# Mutating a minibinder against a Gemella DUF302 protein

The target is a DUF302 domain-containing protein from Gemella, and the sequence used here may be just one domain of it. The site spans helices, loops and a few strand residues, and offers a largely hydrophobic surface interspersed with polar groups.

Target sequence: MEKYLINDEFVNVKSRIEEYLEKNNIHQFLNINQGEYAKNVDLELEDIQYVIFGNPKVGTLLMQDDLYLSFNLPLKLLLIKREDKTEVLYEKPTSWLKEDHSDRIKEILPKMDNLYLDIIKHLEA

Starting minibinder, 77 residues: SDYFDDDLSEEELERAFIAWLELMARAYIEARRQGESEAEVFQLLANLEAYAPGAFEELSPESAEEARRRIEEILSQ

Co-folded model of the target and the binder:
């Protein structure tokens, strides 16, 4: 589990991630609406959110070679509000590597690691 | 960037969304049939449900209807 503390407010960090993904033509997927469920039971979940994203070609190529990468896809960022800062967490995609994975998986997962690092670098700028 | 930029035609992109959707549905059904733990099966279903609405929004109405029928067939196995 990778963890970064970003010196920016939760709503800004979420918006900056979403804008980064859109600018780079990366598809964002809808989360399960935890906020609607929480309002029904008088809970507030606005301090924790996933950003779920991916590319259908990449997802297809990975899962054609190892169907069980479905446990790890689509890609996710977890955002946690920490007063005036934001914690950003993700699983490092190369941590999913196995010795018997195809050359294609071995090429793609490091590129996905770099995507996460590029997002973090953008947020820290 | 290191992540793929799509150079796919609209038709190729639709097929990629459908192919990924089918693979996720197959992963879920295979896990159920192999008797994987309840937690693992629910994780696969949760991932499918997180992906599927956005994927269907990328499809034409005709492709979405066909994809829905194919996914329902996979899930009924």
């Amino acid at each position: 589990m990778e963890k970064y503390l970003i010196n920016d407010e939760f709503v800004n960090v979420k918006s900056r991630i979403e804008e980064y993904l859109e600018k780079n033509n990366i598809h964002q997927f809808l989360n399960i609406n935890q906020g609607e469920y929480a309002k029904n039971v008088d809970l507030e979940l606005e301090d924790i959110q996933y950003v779920i994203f991916g590319n259908p070609k990449v997802g297809t190529l990975l899962m054609q070679d190892d169907l069980y990468l479905s446990f790890n896809l689509p890609l996710k960022l977890l955002l946690i509000k920490r007063e005036d800062k934001t914690e950003v967490l993700y699983e490092k995609p190369t941590s999913w590597l196995k010795e018997d994975h195809s050359d294609r998986i071995k090429e793609i997962l490091p590129k996905m690691d770099n995507l996460y690092l590029d997002i973090i670098k953008h947020l820290e700028a | 960037s290191d992540y793929f930029d799509d150079d796919l035609s609209e038709e190729e992109l639709e097929r990629a969304f459908i192919a990924w959707l089918e693979l996720m549905a197959r992963a879920y059904i295979e896990a159920r049939r192999q008797g994987e733990s309840e937690a693992e099966v629910f994780q696969l279903l949760a991932n499918l449900e997180a992906y599927a609405p956005g994927a269907f929004e990328e499809l034409s109405p005709e492709s979405a209807e066909e994809a829905r029928r194919r996914i329902e067939e996979i899930l009924s196995q």

Nothing here is measured: the structures and the outcomes all come from computational prediction.

In the starting complex, the binder's N-terminal loop rests Y3 against target N55, V58, M112 and L115. Helix 1 runs along the target from P56 to L67, while helix 2 meets target F29 and the stretch from S70 to P74. Each candidate is made from the best design so far and compared with it.

## Y3E, A50I and Y51F

With Y3E, A50I and Y51F, the candidate ranks far worse than the start. No reliable pose emerges, so only the old contacts can guide us. Binder Y3 hydrogen-bonds to the backbone of target N55 and sits among hydrophobic side chains, an unlikely home for glutamate. On helix 2, A50 grazes target F29, L30 and I52, and Y51 lies against F29 and P74. Y3E is a plausible cause, but the three effects cannot be separated.

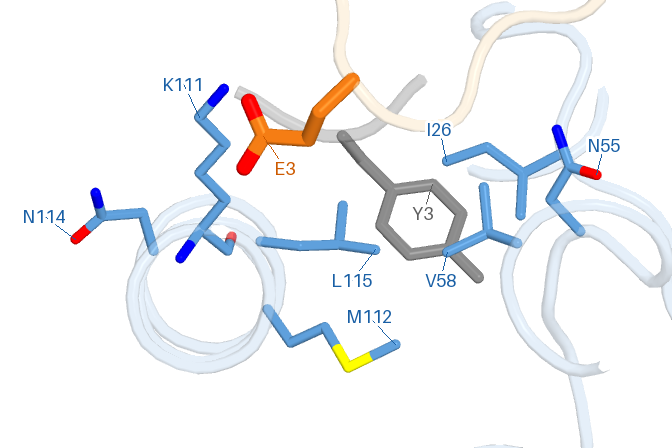
Y3E near target N55, V58, M112 and L115, with the old side chain in gray, the new one in orange and target residues in blue. Dashes in these pictures mark polar contacts in a single prediction; the text goes by what most predictions agree on, which may be fewer bonds.

## Y3L, D5L and E40R

Predicted binding is greatly reduced by Y3L, D5L and E40R, and the binder's placement becomes uncertain. Leucine keeps position 3 hydrophobic but gives up the ring and hydroxyl. Nearby D5 has no lasting target contact to lose, while E40R reverses a charge on helix 2 beside target F71. Any of these could contribute.

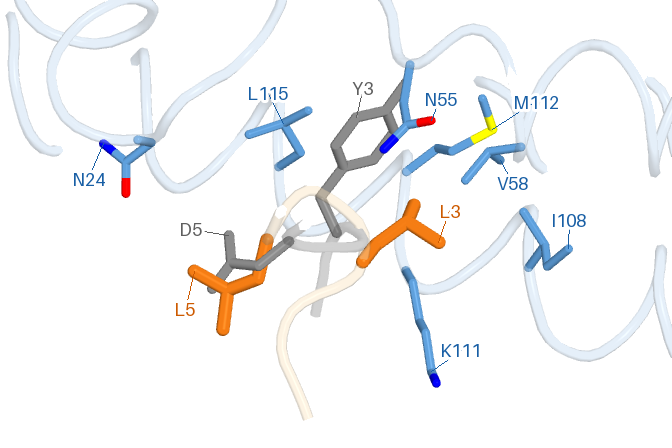
Y3L and D5L, with target residues including N24, N55, V58 and M112.

## E57Y

E57Y alone is far inferior by the score. Binder E57, on helix 2, makes no consistent contact with the target, yet the mutant has no dependable pose. The contacts do not explain this.

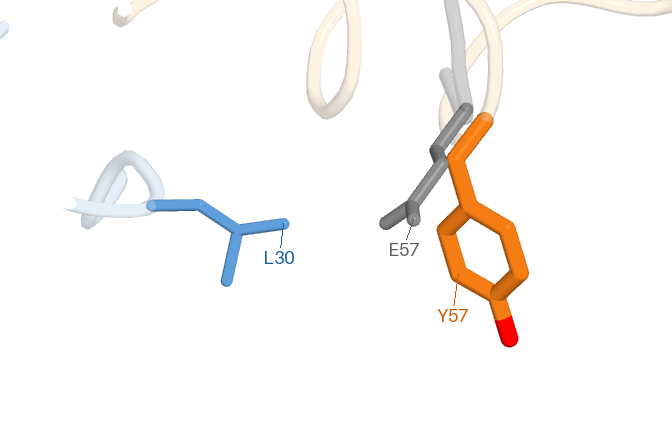
E57Y and target L30, with the variant laid onto the earlier design's pose.

## D6Q

The D6Q candidate ranks worse. In the binder's N-terminal loop, D6 hydrogen-bonds to target N55, whereas the longer, neutral glutamine finds no stable partner. Binder D2 also loses target K111, and Y3 loses target M112. This suggests that the short aspartate helps seat the whole loop.

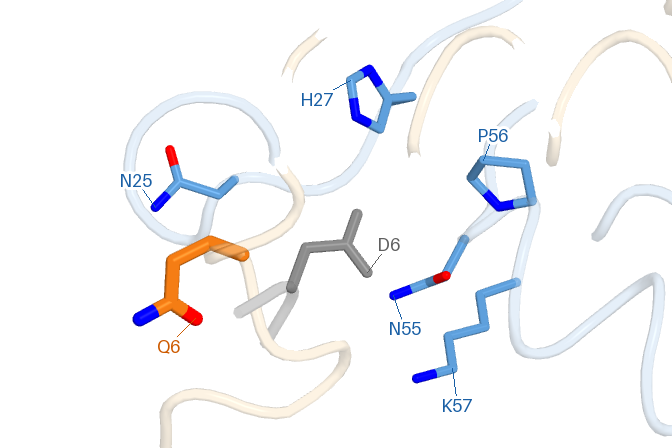
D6Q with target N25, H27, N55, P56 and K57.

## Q43R

Predicted binding is reduced with Q43R. The glutamine on binder helix 2 lies against target F71, and with arginine the complex cannot be modelled with confidence. A longer, charged side chain may be hard to accommodate beside that ring.

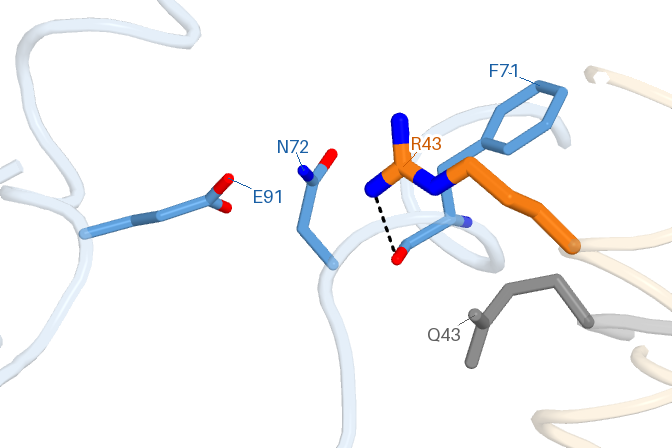
Q43R with target F71, N72 and E91.

## W20H

W20H is superior to the start by the score and becomes the best design so far. The tryptophan on binder helix 1 touches target F29, N55, P56, G59, M63, L73 and P74. Histidine keeps only P56, G59 and M63, along with the backbone hydrogen bond to T60, and binder A16 gains contact with target K57.

The ranking thus rises although position 20 touches less of the target. One reading is that a compact, more polar ring lets helix 1 settle more comfortably over target G59, where the lack of a side chain leaves the backbone exposed.

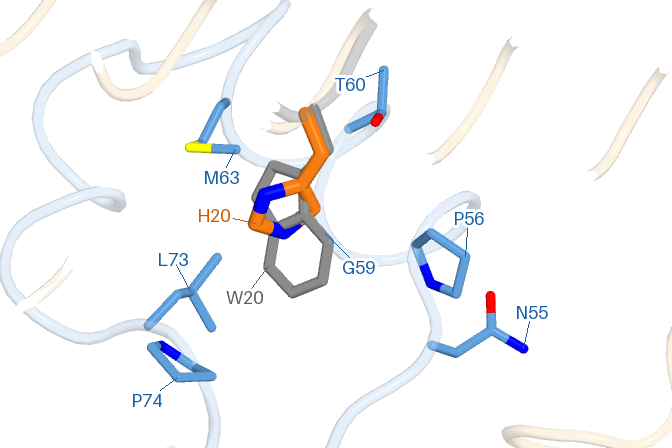
W20H among target residues including P56, G59, T60 and M63.

## E58L

Adding E58L to the W20H design greatly reduces predicted binding. Binder E58, on helix 2, only brushes target H27, and the mutant gives no trustworthy pose. Glutamate may suit a neighbouring histidine better than leucine does, though so light a contact hardly accounts for the size of the drop.

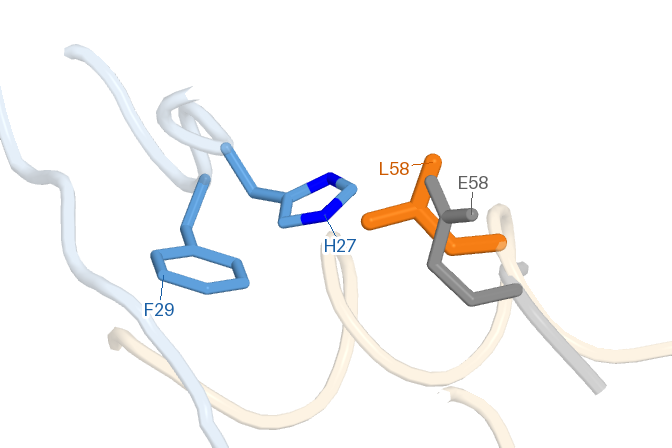
E58L with target H27 and F29.

## D5G

By the score, D5G is inferior. Neither aspartate nor glycine at this binder loop position holds a contact with the target, so the interface offers no direct explanation. Glycine might loosen the loop that presents Y3 and F4.

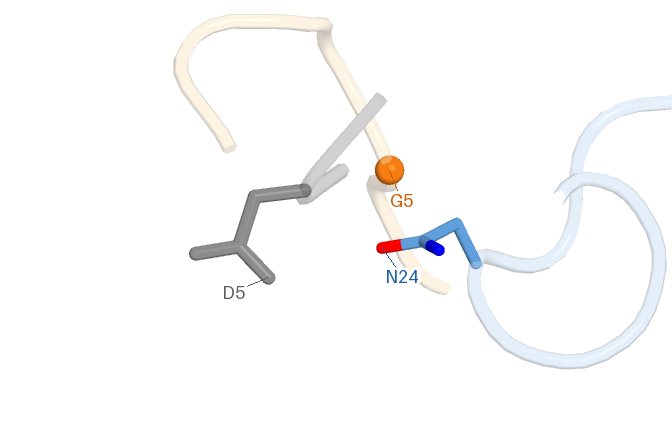
D5G with target N24.

## L23Y, A27M and E57V

The combination of L23Y, A27M and E57V ranks far worse and yields no reliable pose. On binder helix 1, L23 fits against target T60, M63 and L67, and A27 also meets L67. Enlarging both could crowd the target helix. However, the candidate also replaces the noncontacting E57, where tyrosine alone is very costly, so crowding need not be the cause.

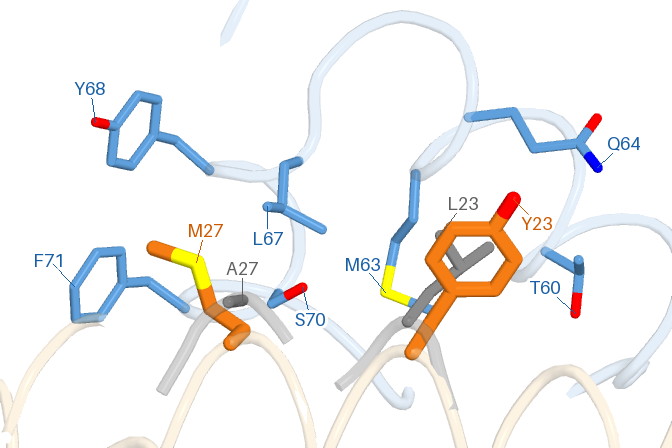
L23Y and A27M with target residues including T60, M63 and L67.

## E36F, A46S and Y51F

Predicted binding is greatly improved by E36F, A46S and Y51F, and all three join W20H in the best design so far. In the loop between binder helices 1 and 2, E36 has no regular partner, but F36 nestles against target Y68 and F71. On helix 2, position 46 stays out of contact, and F51 retains the tyrosine's contacts with target F29 and P74. Binder Q43 gains a hydrogen bond to the backbone of target F71, while D2 loses target K111.

The new aromatic cluster is the most appealing explanation, since phenylalanine can cover ring surfaces that suit a carboxylate poorly. No candidate isolates E36F, however, so the credit belongs to the set.

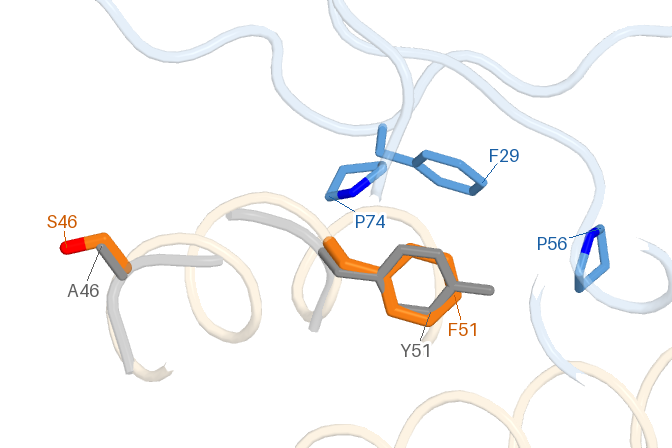
Y51F and A46S with target F29, P56 and P74.

## A50I

On this new background, A50I alone ranks far worse. The alanine on binder helix 2 lightly touches target F29, L30 and I52, so a larger hydrophobic group might seem a natural fit. Instead, isoleucine makes no lasting contact, and binder F4 loses target V58. The branched side chain may lack room and shift the binder. It could also have contributed to the drop seen with Y3E and Y51F.

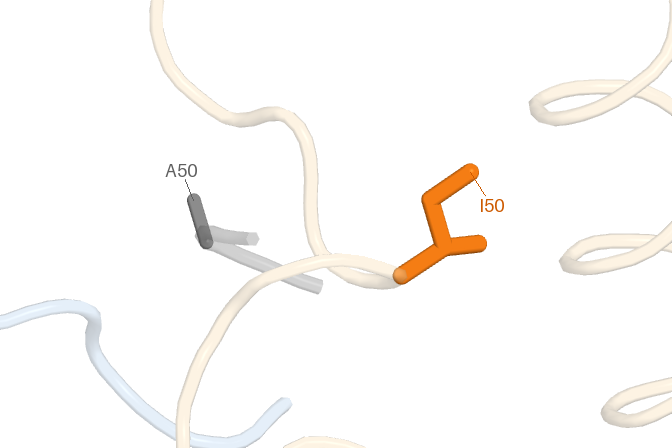
A50I, with the old binder laid onto the new pose and no target residue close enough to be drawn.

## L8R, L44E and E58Q

Together, L8R, L44E and E58Q are far inferior by the score, and the pose is uncertain. Binder L8 lies against target K57, so arginine would bring like charges together. L44 on helix 2 covers target S70 and F71, where glutamate would probably pay a price for shedding water. E58, which now rests against target H27, loses its charge. Each is a possible liability.

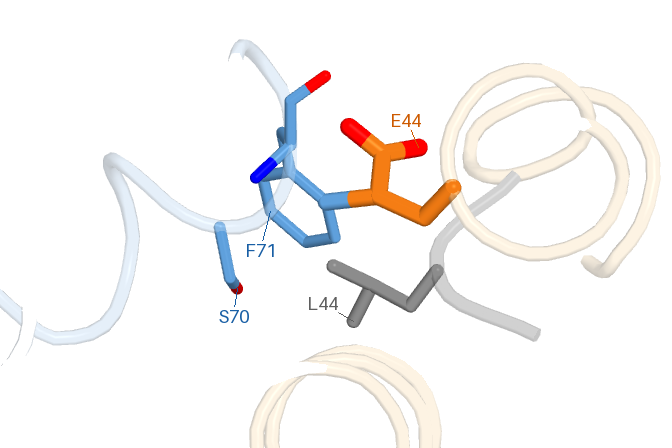
L44E with target S70 and F71.

## S1L, D6G and L23E

S1L, D6G and L23E reduce predicted binding. Binder S1 only skims target N24, whereas L1 reaches target L115. D6, by now only lightly touching target N55 and K57, loses even that as glycine. On helix 1, E23 keeps target M63 but gives up T60 and L67, although binder E30 picks up L67.

Elsewhere, binder Y3 loses target M112, and N47 loses both its packing and its backbone hydrogen bond with target L73. The new contacts apparently do not compensate. A charge in the hydrophobic seat at position 23 is a reasonable suspect, as is a looser loop.

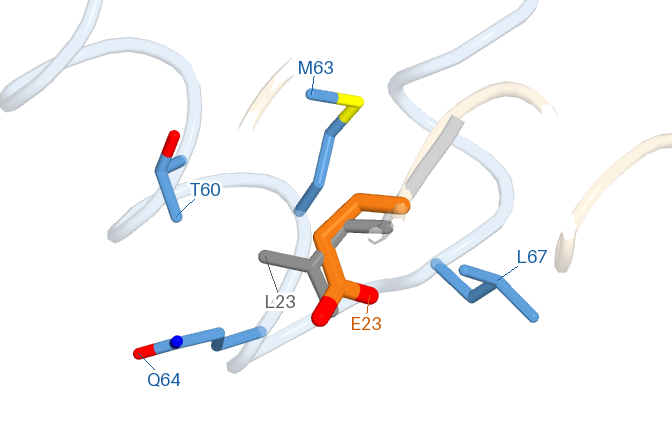
L23E with target T60, M63, Q64 and L67.

## H20L, A31Y and Q34W

The candidate carrying H20L, A31Y and Q34W, all on helix 1, ranks far worse and cannot be placed reliably. Leucine removes the polar ring that meets target P56, G59 and M63. Binder A31 just reaches target Y68, and Q34 hydrogen-bonds to it. Two large aromatics there might crowd Y68 and sacrifice that bond, but their effect cannot be distinguished from that of H20L.

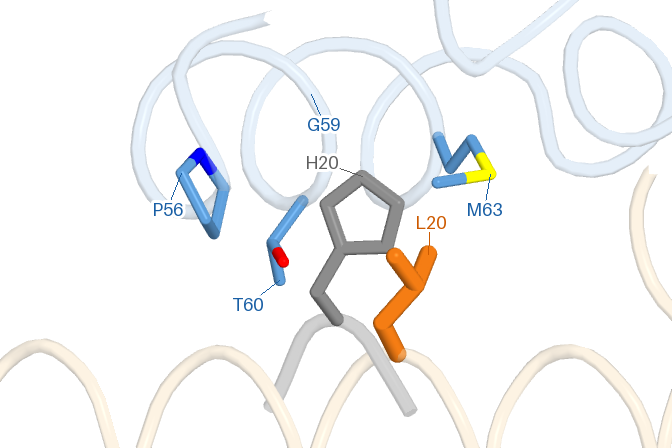
H20L with target P56, G59, T60 and M63.

## Y3F, F17M and Q34R

Predicted binding is sharply reduced with Y3F, F17M and Q34R. In the best design so far, binder Y3 contacts target I26, N55, V58, L75, M112 and L115. Of these, F3 keeps only V58, and it meets I108 and K111 instead. The loop appears to rearrange, with binder F4 gaining target K111 and M112, and D5 hydrogen-bonding to target N25.

On helix 1, M17 retains target H27 and F29 but loses P56, and R34 merely grazes target Y68 where glutamine makes a hydrogen bond. Binder N47 again lets go of target L73. The tyrosine hydroxyl may help orient the loop, though all three mutated positions lose something.

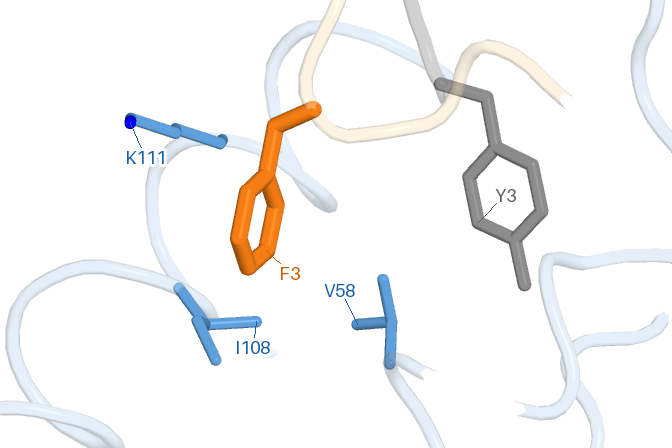
Y3F with target V58, I108 and K111, with the old binder laid onto the new pose.

## Q43M

Q43M leaves predicted binding essentially unchanged and is not carried forward. Methionine on binder helix 2 still lies against target F71 but lacks glutamine's hydrogen bond to its backbone. Taken with Q43R on the starting design, this suggests that a neutral side chain of moderate length matters more here than the bond itself.

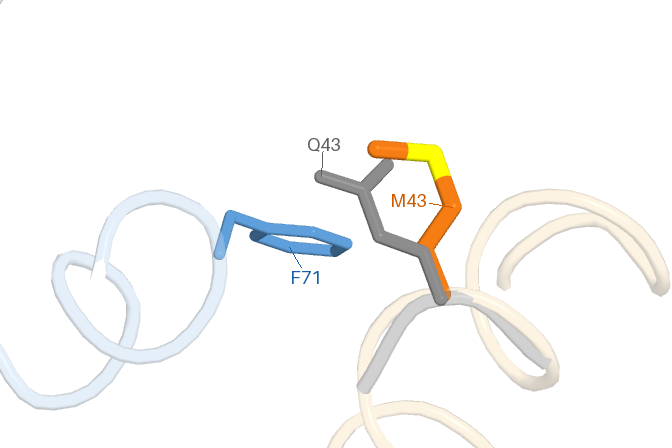
Q43M with target F71.

## The final design: W20H, E36F, A46S and Y51F

The best design overall carries W20H, E36F, A46S and Y51F. It ranks far better than the start, and its interface is predicted with confidence.

Final sequence: SDYFDDDLSEEELERAFIAHLELMARAYIEARRQGFSEAEVFQLLSNLEAFAPGAFEELSPESAEEARRRIEEILSQ

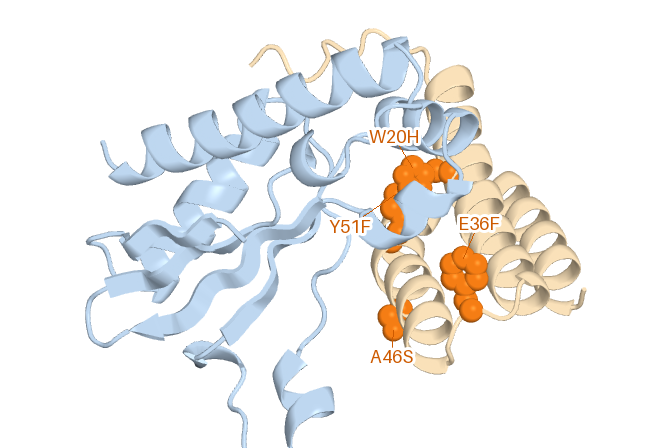
The whole final complex, with the target in pale blue, the binder in pale orange and the side chains that differ from the start as orange spheres.

## What this target wants from a binder

In the binder's N-terminal loop, the predictions favor keeping Y3 and F4 on the hydrophobic patch around target V58, and L8 against target K57. Every candidate replacing Y3 ranks far worse, though always with other mutations present.

On helix 1, they favor F17 against target H27, F29 and P56, histidine over tryptophan at position 20, and the modest hydrophobic pair L23 and A27 beside target L67. Further along, the preferred design holds target Y68 with a hydrogen bond from Q34 and the ring of F36.

On helix 2, the favored arrangement has glutamine or methionine at 43 and hydrophobic L44 against target F71. The amide of N47 hydrogen-bonds to the backbone of target S70, F71 and L73, and aromatic F51 covers target F29 and P74.

The predictions argue against isoleucine at binder position 50 and arginine at 43 and, less certainly, against charge at 8, 23 or 44 and extra bulk facing target L67 and Y68. They also favor retaining the binder's acidic D5, D6, E57 and E58: a residue with little or no target contact is not necessarily free to change.